The site on this Bacteroidota glutathione peroxidase posed a problem of mixed chemistry. Acidic side chains and exposed loop backbone lay beside helices bearing aromatic rings and an arginine, so a binder had to cover nonpolar surface while accommodating both kinds of charge.

Target sequence: MGFHDLKAISAQGDTVRMDRFRGMKVLVVNTASECGYTPQYQQLQELYSTYKDRGLVVLAFPSNDFGGQEPGSNEEVVAFCESRYAVTFPIMGKVHVTGTRQDPVFRWLTSREENGKLEVEMDWNFRKFLIDEEGRLVTTFAPATSPLDPAILDHLGPAE

Starting minibinder, 73 residues: QRSYKDVFKSEEEFEEFAKREKENARESIKNLRAKGMTKEQLREKMRKIYKHMNGGFGQNFYRFELEAIDELQ

Structure prediction before any mutation:
Amino acid sequence: MGFHDLKAISAQGDTVRMDRFRGMKVLVVNTASECGYTPQYQQLQELYSTYKDRGLVVLAFPSNDFGGQEPGSNEEVVAFCESRYAVTFPIMGKVHVTGTRQDPVFRWLTSREENGKLEVEMDWNFRKFLIDEEGRLVTTFAPATSPLDPAILDHLGPAE
Amino acid sequence: QRSYKDVFKSEEEFEEFAKREKENARESIKNLRAKGMTKEQLREKMRKIYKHMNGGFGQNFYRFELEAIDELQ
């Protein structure tokens, strides 16, 4: 099973099938509104704006799993992201990213048996996962890694 | 467990974080104001957005929004 075989629910309640992103790179990020890393939404938006016409999409998955730092409803999360950071990339519905109720997308991202590439435990808010145009997991980046870090940009190529 | 200011190594580090986030709040409020929202409407919108954010980061983000609204002419 590859990334394109998965689906998620948007913050608006719509089913989003990951195969709609075939041919695009996808950066998946677990997010929170009350985190010290929450300002990374600014860099995520800058990354998205810079690369969207070159085949990048950013998918944010809000989660309350770490520190209780996403207490609001899906509507409140969207309002926060749009108002404070002018986010235009898709926001998914709140999910669990770890534990027994872990969302299938995050189970796939974190289990080598499922993704065929790497095994990782979710550690904090704002961990990033890069998916290639064919739905293969490329790598993951730690919460502290800026969305504009050279490590991420090197996978996306020149901004031109 | 961890308070808002306890995650910073120094007062200077906290001040830089706060400066950046106050600037973000000002830009957000300026954009909403330009779309025709009154100061009263802005305060109500921020109250709704932040109503469940009771931790230190959320309360400070909310305070920065309110300060930005107060700075409007």

Every structure and effect on binding described here was computed, not measured. Each design was made from the baseline, the best binder up to that point, beginning with the starting sequence.

## Design 1: R20Q+F57I

Binder Arg20, in helix 1, grazed target Pro39, while Phe57, in helix 3, lay against target Glu34, Cys35 and Gly36. Following R20Q+F57I, the binder was predicted to bind more tightly and became the baseline. Gln20 hydrogen-bonded to target Gln42, and Ile57 still covered target Glu34 and Cys35. The new bond or a better fit against the loop could have been responsible.

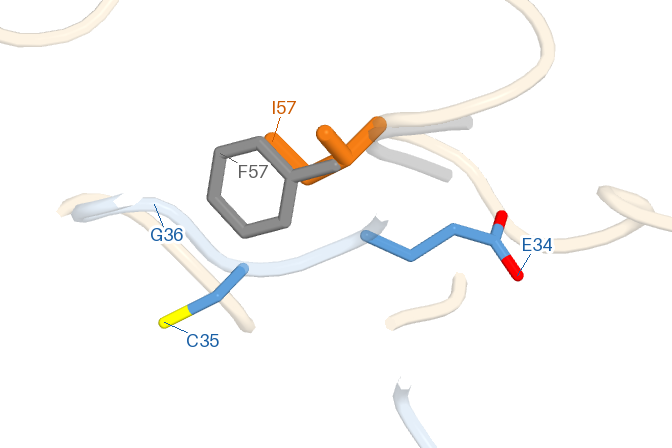
F57I beside target Glu34, Cys35 and Gly36, with the old side chain gray, the new one orange and target residues blue. These views use one predicted model apiece and draw its polar contacts as dashes; the text counts only contacts that most of the models share.

## Design 2: G56F

Binder Gly56, in helix 3, had no lasting contact with the target. For G56F, binding was expected to be much stronger than the baseline's, and the edit was kept. Phe56 found no steady partner either, so contacts did not explain the gain. Replacing a flexible glycine may have stabilized the helix.

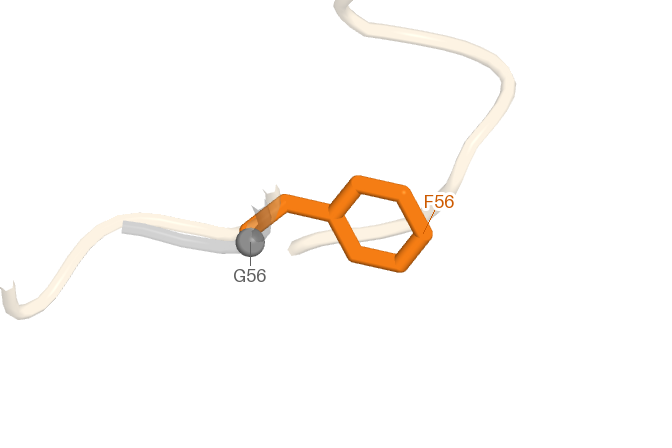
G56F, with no target residue near enough to be drawn.

## Design 3: V7E+L32P

Binder Val7, in a loop, brushed target Gly36, and Leu32, in helix 1, just reached target Ser83. Modelling placed V7E+L32P above the baseline, and both edits were carried forward. Glu7 rested on target Gly36 and hydrogen-bonded to its backbone and to target Gln69, while Pro32 made no stable contact. Elsewhere, binder His52 settled against target Gly72 and Glu76. Neither edit could be credited alone.

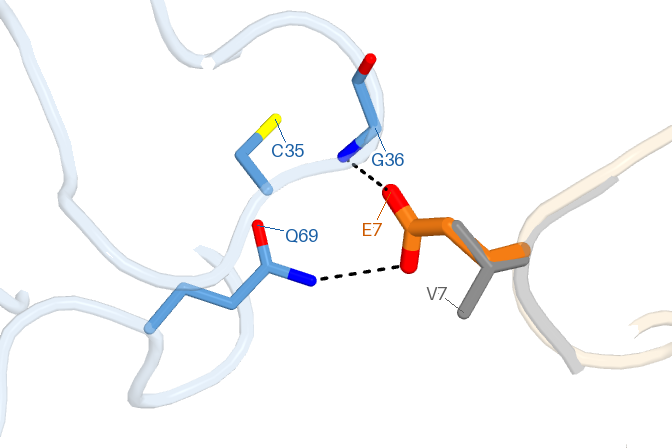
V7E beside target Cys35, Gly36 and Gln69.

## Design 4: F17I+G58N

Binder Phe17, in helix 1, covered target Pro39, and Gly58, in helix 3, made a backbone hydrogen bond to target Glu34. F17I+G58N gave a large predicted loss in affinity and was dropped. The binder could not be placed reliably on the target. Asparagine may have crowded the target loop, or isoleucine may have covered the proline poorly.

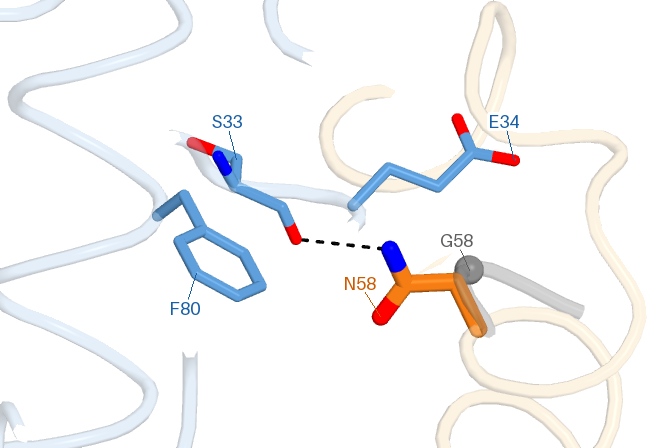
G58N with target Ser33, Glu34 and Phe80.

## Design 5: M53R+G58L

Binder Met53, in the loop after helix 2, nestled against target Ser33, Glu34 and Phe80, near the backbone bond from Gly58 to target Glu34. Following M53R+G58L, the binder was predicted to bind far less tightly, so the baseline stood. Arg53 only skimmed the surface, whereas Leu58 kept the backbone bond and took over methionine's partners. Leucine may have competed for a space that charged arginine filled poorly.

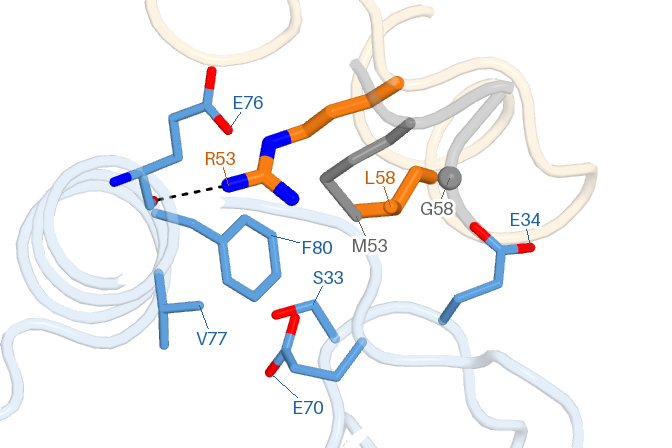
M53R+G58L among target Ser33, Glu34, Glu70, Glu76, Val77 and Phe80.

## Design 6: F8Y

Binder Phe8, a loop residue, leaned on target Gly36. For F8Y, binding was expected to be weaker than the baseline's, and phenylalanine stayed. Tyr8 made only glancing contact with that glycine, and binder His52 exchanged its packing against target Gly72 and Glu76 for a hydrogen bond to Glu76. Accommodating the added hydroxyl may have shifted the ring away.

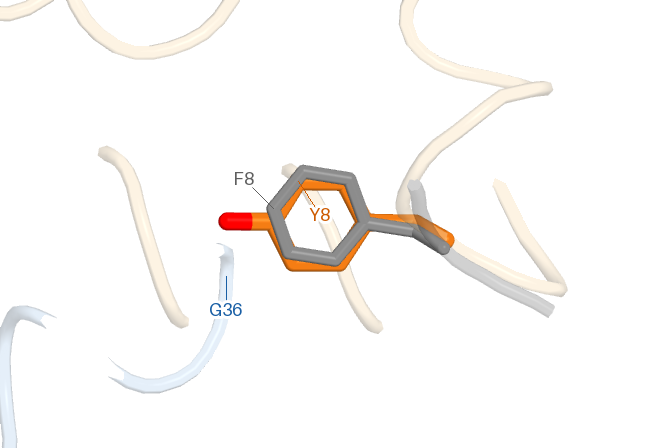
F8Y next to target Gly36.

## Design 7: Q20V+I49K

Binder Gln20 hydrogen-bonded to target Gln42 and the Pro39 backbone, while Ile49, in helix 2, sat against target Phe80. The calculations put Q20V+I49K far below the baseline, and it was set aside. Val20 lost both bonds, and Lys49 left the ring for a hydrogen bond to target Ser83. That bond probably could not repay the combined polar and hydrophobic losses.

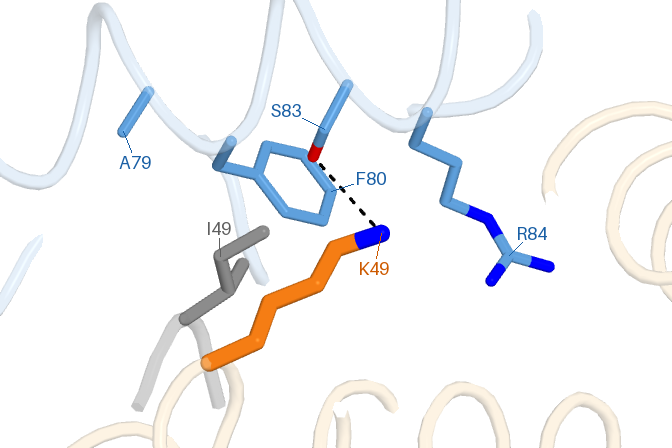
I49K with target Ala79, Phe80, Ser83 and Arg84.

## Design 8: M53E

Binder Met53, which spanned target Ser33, Glu34 and Phe80, was here edited alone. M53E brought a large computed loss in affinity and was not kept. Glu53 hydrogen-bonded to target Ser33 but lost Phe80 and sat close to target Glu34 and Glu70. Repulsion between carboxylates likely compounded the loss of nonpolar contact.

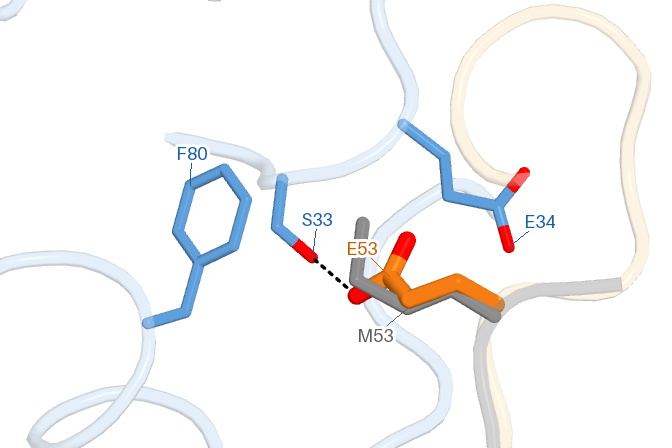
M53E beside target Ser33, Glu34 and Phe80.

## Design 9: E7G+E23K

Binder Glu7 hydrogen-bonded to target Gly36 and Gln69, while Glu23, in helix 1, had no regular target partner. Following E7G+E23K, the binder was predicted to bind about as tightly as the baseline, which was retained. Neither new residue engaged the target. The Glu7 bonds may have been worth little, as is common where water competes, unless Lys23 indirectly offset their loss.

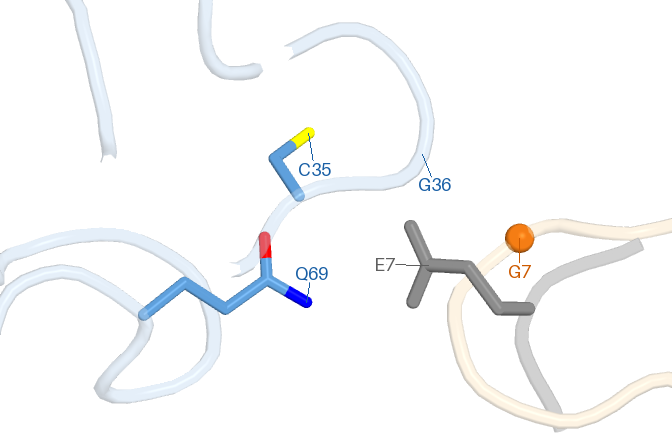
E7G with target Cys35, Gly36 and Gln69.

## Design 10: A25G

Binder Ala25, in helix 1, lightly touched target Arg84. For A25G, expected binding was weaker than the baseline's, so alanine remained. Gly25 made the same faint contact, but binder Phe61 lost its backbone hydrogen bond to that arginine. Glycine favors helices less than alanine does and may have loosened the scaffold.

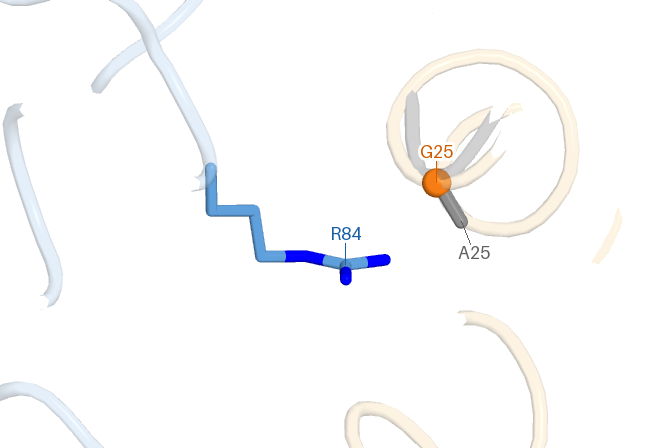
A25G next to target Arg84.

## Design 11: Q20R+I57F

This pair restored two starting residues, replacing binder Gln20, bonded to target Pro39 and Gln42, and Ile57, which covered target Glu34 and Cys35. Modelling ranked Q20R+I57F below the baseline, and it was discarded. Arg20 held no steady contact, while Phe57 again extended to target Gly36. As in design 1, the ring's wider reach apparently did not outweigh the advantages of glutamine and isoleucine together.

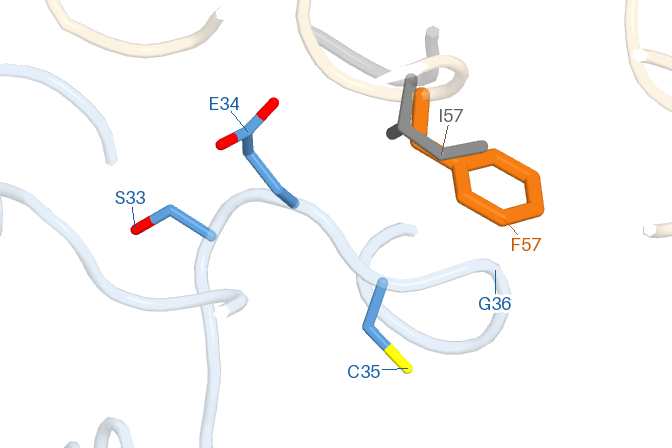
I57F against target Ser33, Glu34, Cys35 and Gly36.

## Design 12: Q20N+I57W

The same binder positions changed again, with a shorter amide facing target Pro39 and Gln42 and a large ring facing target Glu34 and Cys35. Q20N+I57W showed a predicted loss in affinity and was not adopted. Asn20 formed neither hydrogen bond, probably for lack of reach. Trp57 added contact with target Gly36, but binder Phe17 came off target Pro39, suggesting a disturbed fit.

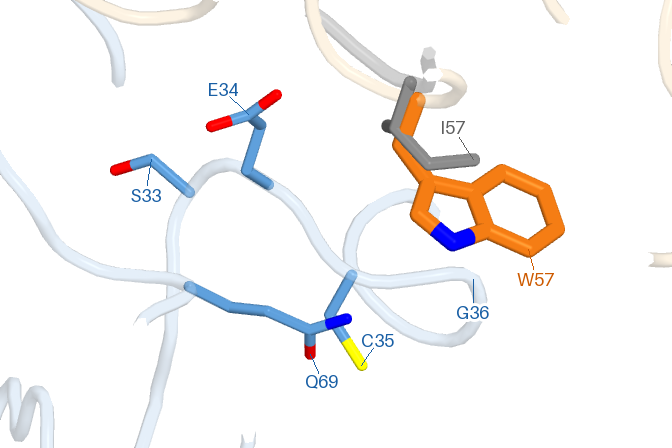
I57W with target Ser33, Glu34, Cys35, Gly36 and Gln69.

## Design 13: Q20R+N24V

In helix 1, binder Gln20 and Asn24 both hydrogen-bonded to target Gln42, and Asn24 also touched target Tyr85. Following Q20R+N24V, modelled binding was about as tight as before, and the baseline stayed. Arg20 again lacked a partner, while Val24 packed against target Arg84 and Tyr85. That packing may have compensated for the missing bonds, or those bonds may have mattered only modestly.

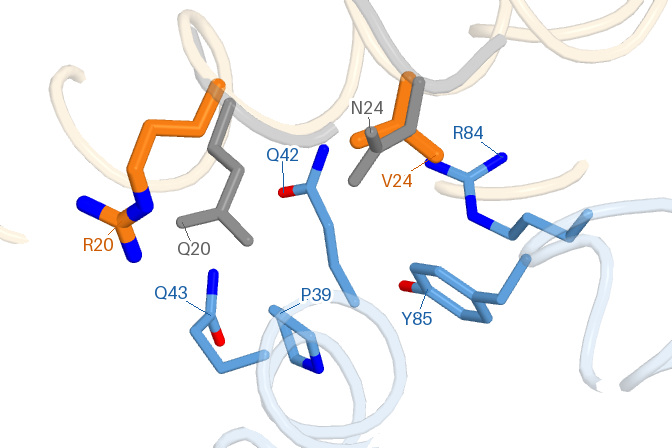
Q20R+N24V among target Pro39, Gln42, Gln43, Arg84 and Tyr85.

## Design 14: H52K+M53W

In the binder loop, His52 lay across target Pro71, Gly72 and Glu76, and Met53 met target Ser33, Glu34 and Phe80. For H52K+M53W, binding was expected to be far weaker than the baseline's, and both edits were dropped. Lys52 formed a salt bridge with target Glu76 but left Pro71 and Gly72. Trp53 spread to target Gly72, Glu76 and Val77 yet missed Phe80. Broader contact seemingly could not replace the original fit.

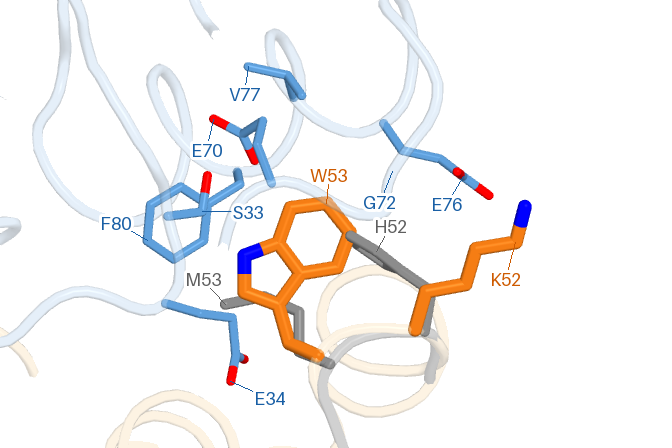
H52K+M53W with target Ser33, Glu34, Gly72, Glu76, Val77 and Phe80.

## Design 15: S28Y+F61A

Binder Ser28, in helix 1, touched target Arg84. Binder Phe61, in helix 3, packed among target Thr38, Phe80 and Arg84 and made a backbone hydrogen bond to the arginine. The prediction placed S28Y+F61A far below the baseline, which was unchanged. No dependable bound arrangement emerged. Alanine may have left a cavity, tyrosine may have crowded the arginine, or both.

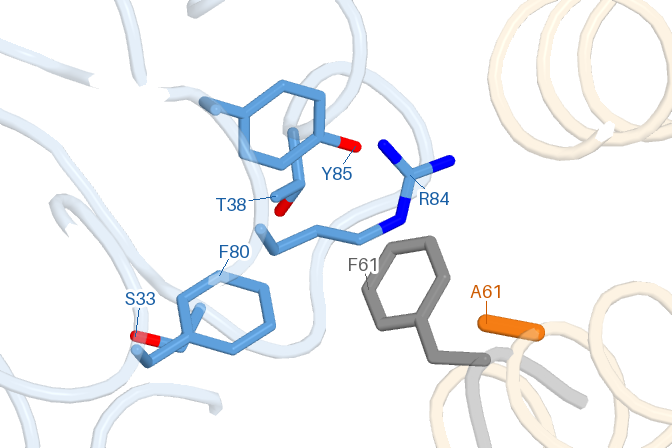
F61A with target Ser33, Thr38, Phe80, Arg84 and Tyr85.

## Design 16: I57M+F61D

Both edits fell in binder helix 3, where Ile57 met target Glu34 and Cys35, and Phe61 met target Thr38, Phe80 and Arg84. I57M+F61D produced a large predicted loss in affinity and was set aside. Its placement was too uncertain to assign contacts. Burying a short, charged aspartate in place of a ring was a plausible cause, though methionine's share was unknown.

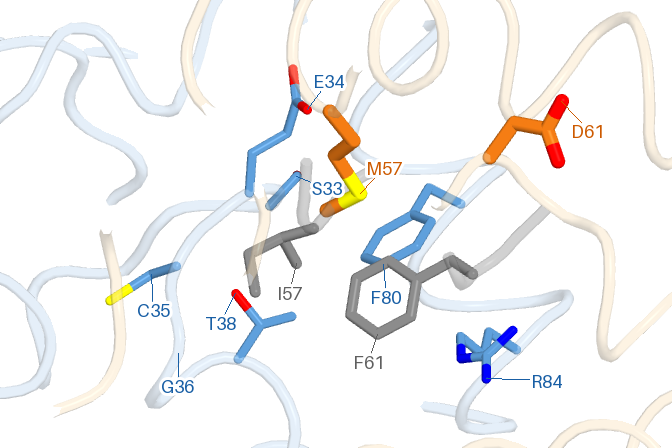
I57M+F61D laid onto the baseline's pose, near target Glu34, Cys35, Thr38, Phe80 and Arg84.

## Design 17: M53V+F61N

Binder Met53 and Phe61 both touched target Phe80, the former also reaching target Ser33 and Glu34 and the latter Thr38 and Arg84. Following M53V+F61N, the binder was predicted to bind much less tightly, and the baseline held. Val53 retained only target Glu34, and Asn61 engaged only target Arg84, with an added hydrogen bond. Withdrawing both side chains from the aromatic ring probably cost more than that bond returned.

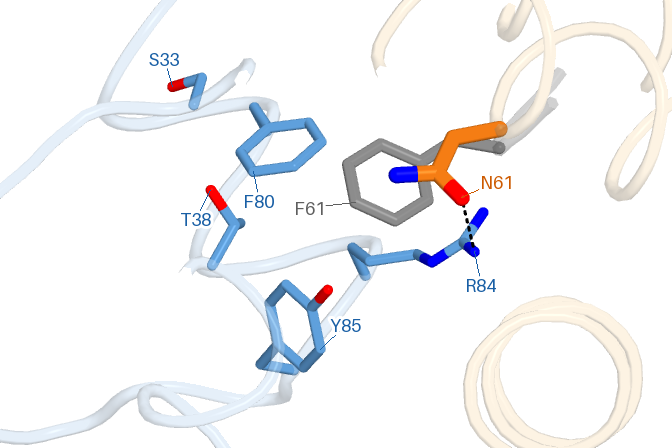
F61N beside target Ser33, Thr38, Phe80, Arg84 and Tyr85.

## What the predictions favored

The best overall was design 3, carrying V7E+R20Q+L32P+G56F+F57I. It ranked far above the start in predicted binding, and its interface was modelled with confidence.

Final sequence: QRSYKDEFKSEEEFEEFAKQEKENARESIKNPRAKGMTKEQLREKMRKIYKHMNGFIGQNFYRFELEAIDELQ

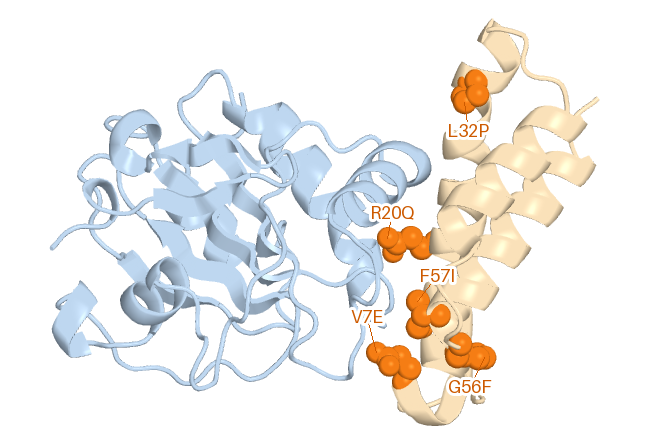
The whole final complex, with the target pale blue, the binder pale orange and side chains that differ from the start as orange spheres.

The predictions favored hydrophobic cover for target Phe80, supplied by binder Ile49, Tyr50, Met53 and Phe61. Position 53 appeared to need a flexible, unbranched, nonpolar side chain, and position 61 an aromatic ring. Every design that altered position 49, 53 or 61 fared far worse, as did both that replaced Gly58, although only M53E isolated an edit.

Along the target's Glu34 loop, the favored binder offered backbone hydrogen bonds from Gly55 and Gly58, isoleucine rather than a ring at 57, and phenylalanine rather than tyrosine at 8. Binder Glu21 and Glu65 formed salt bridges with target Arg84 but were never varied. Binder Gln20 suited target Gln42, though arginine was tolerated there alongside Val24, and binder Glu7 seemed dispensable. Phe56 and Ala25 each outperformed glycine despite little or no target contact.

The predictions thus argued against glycine at those two helical positions, an acid near target Glu34 and Glu70, and trading nonpolar contact with target Phe80 for new hydrogen bonds or salt bridges.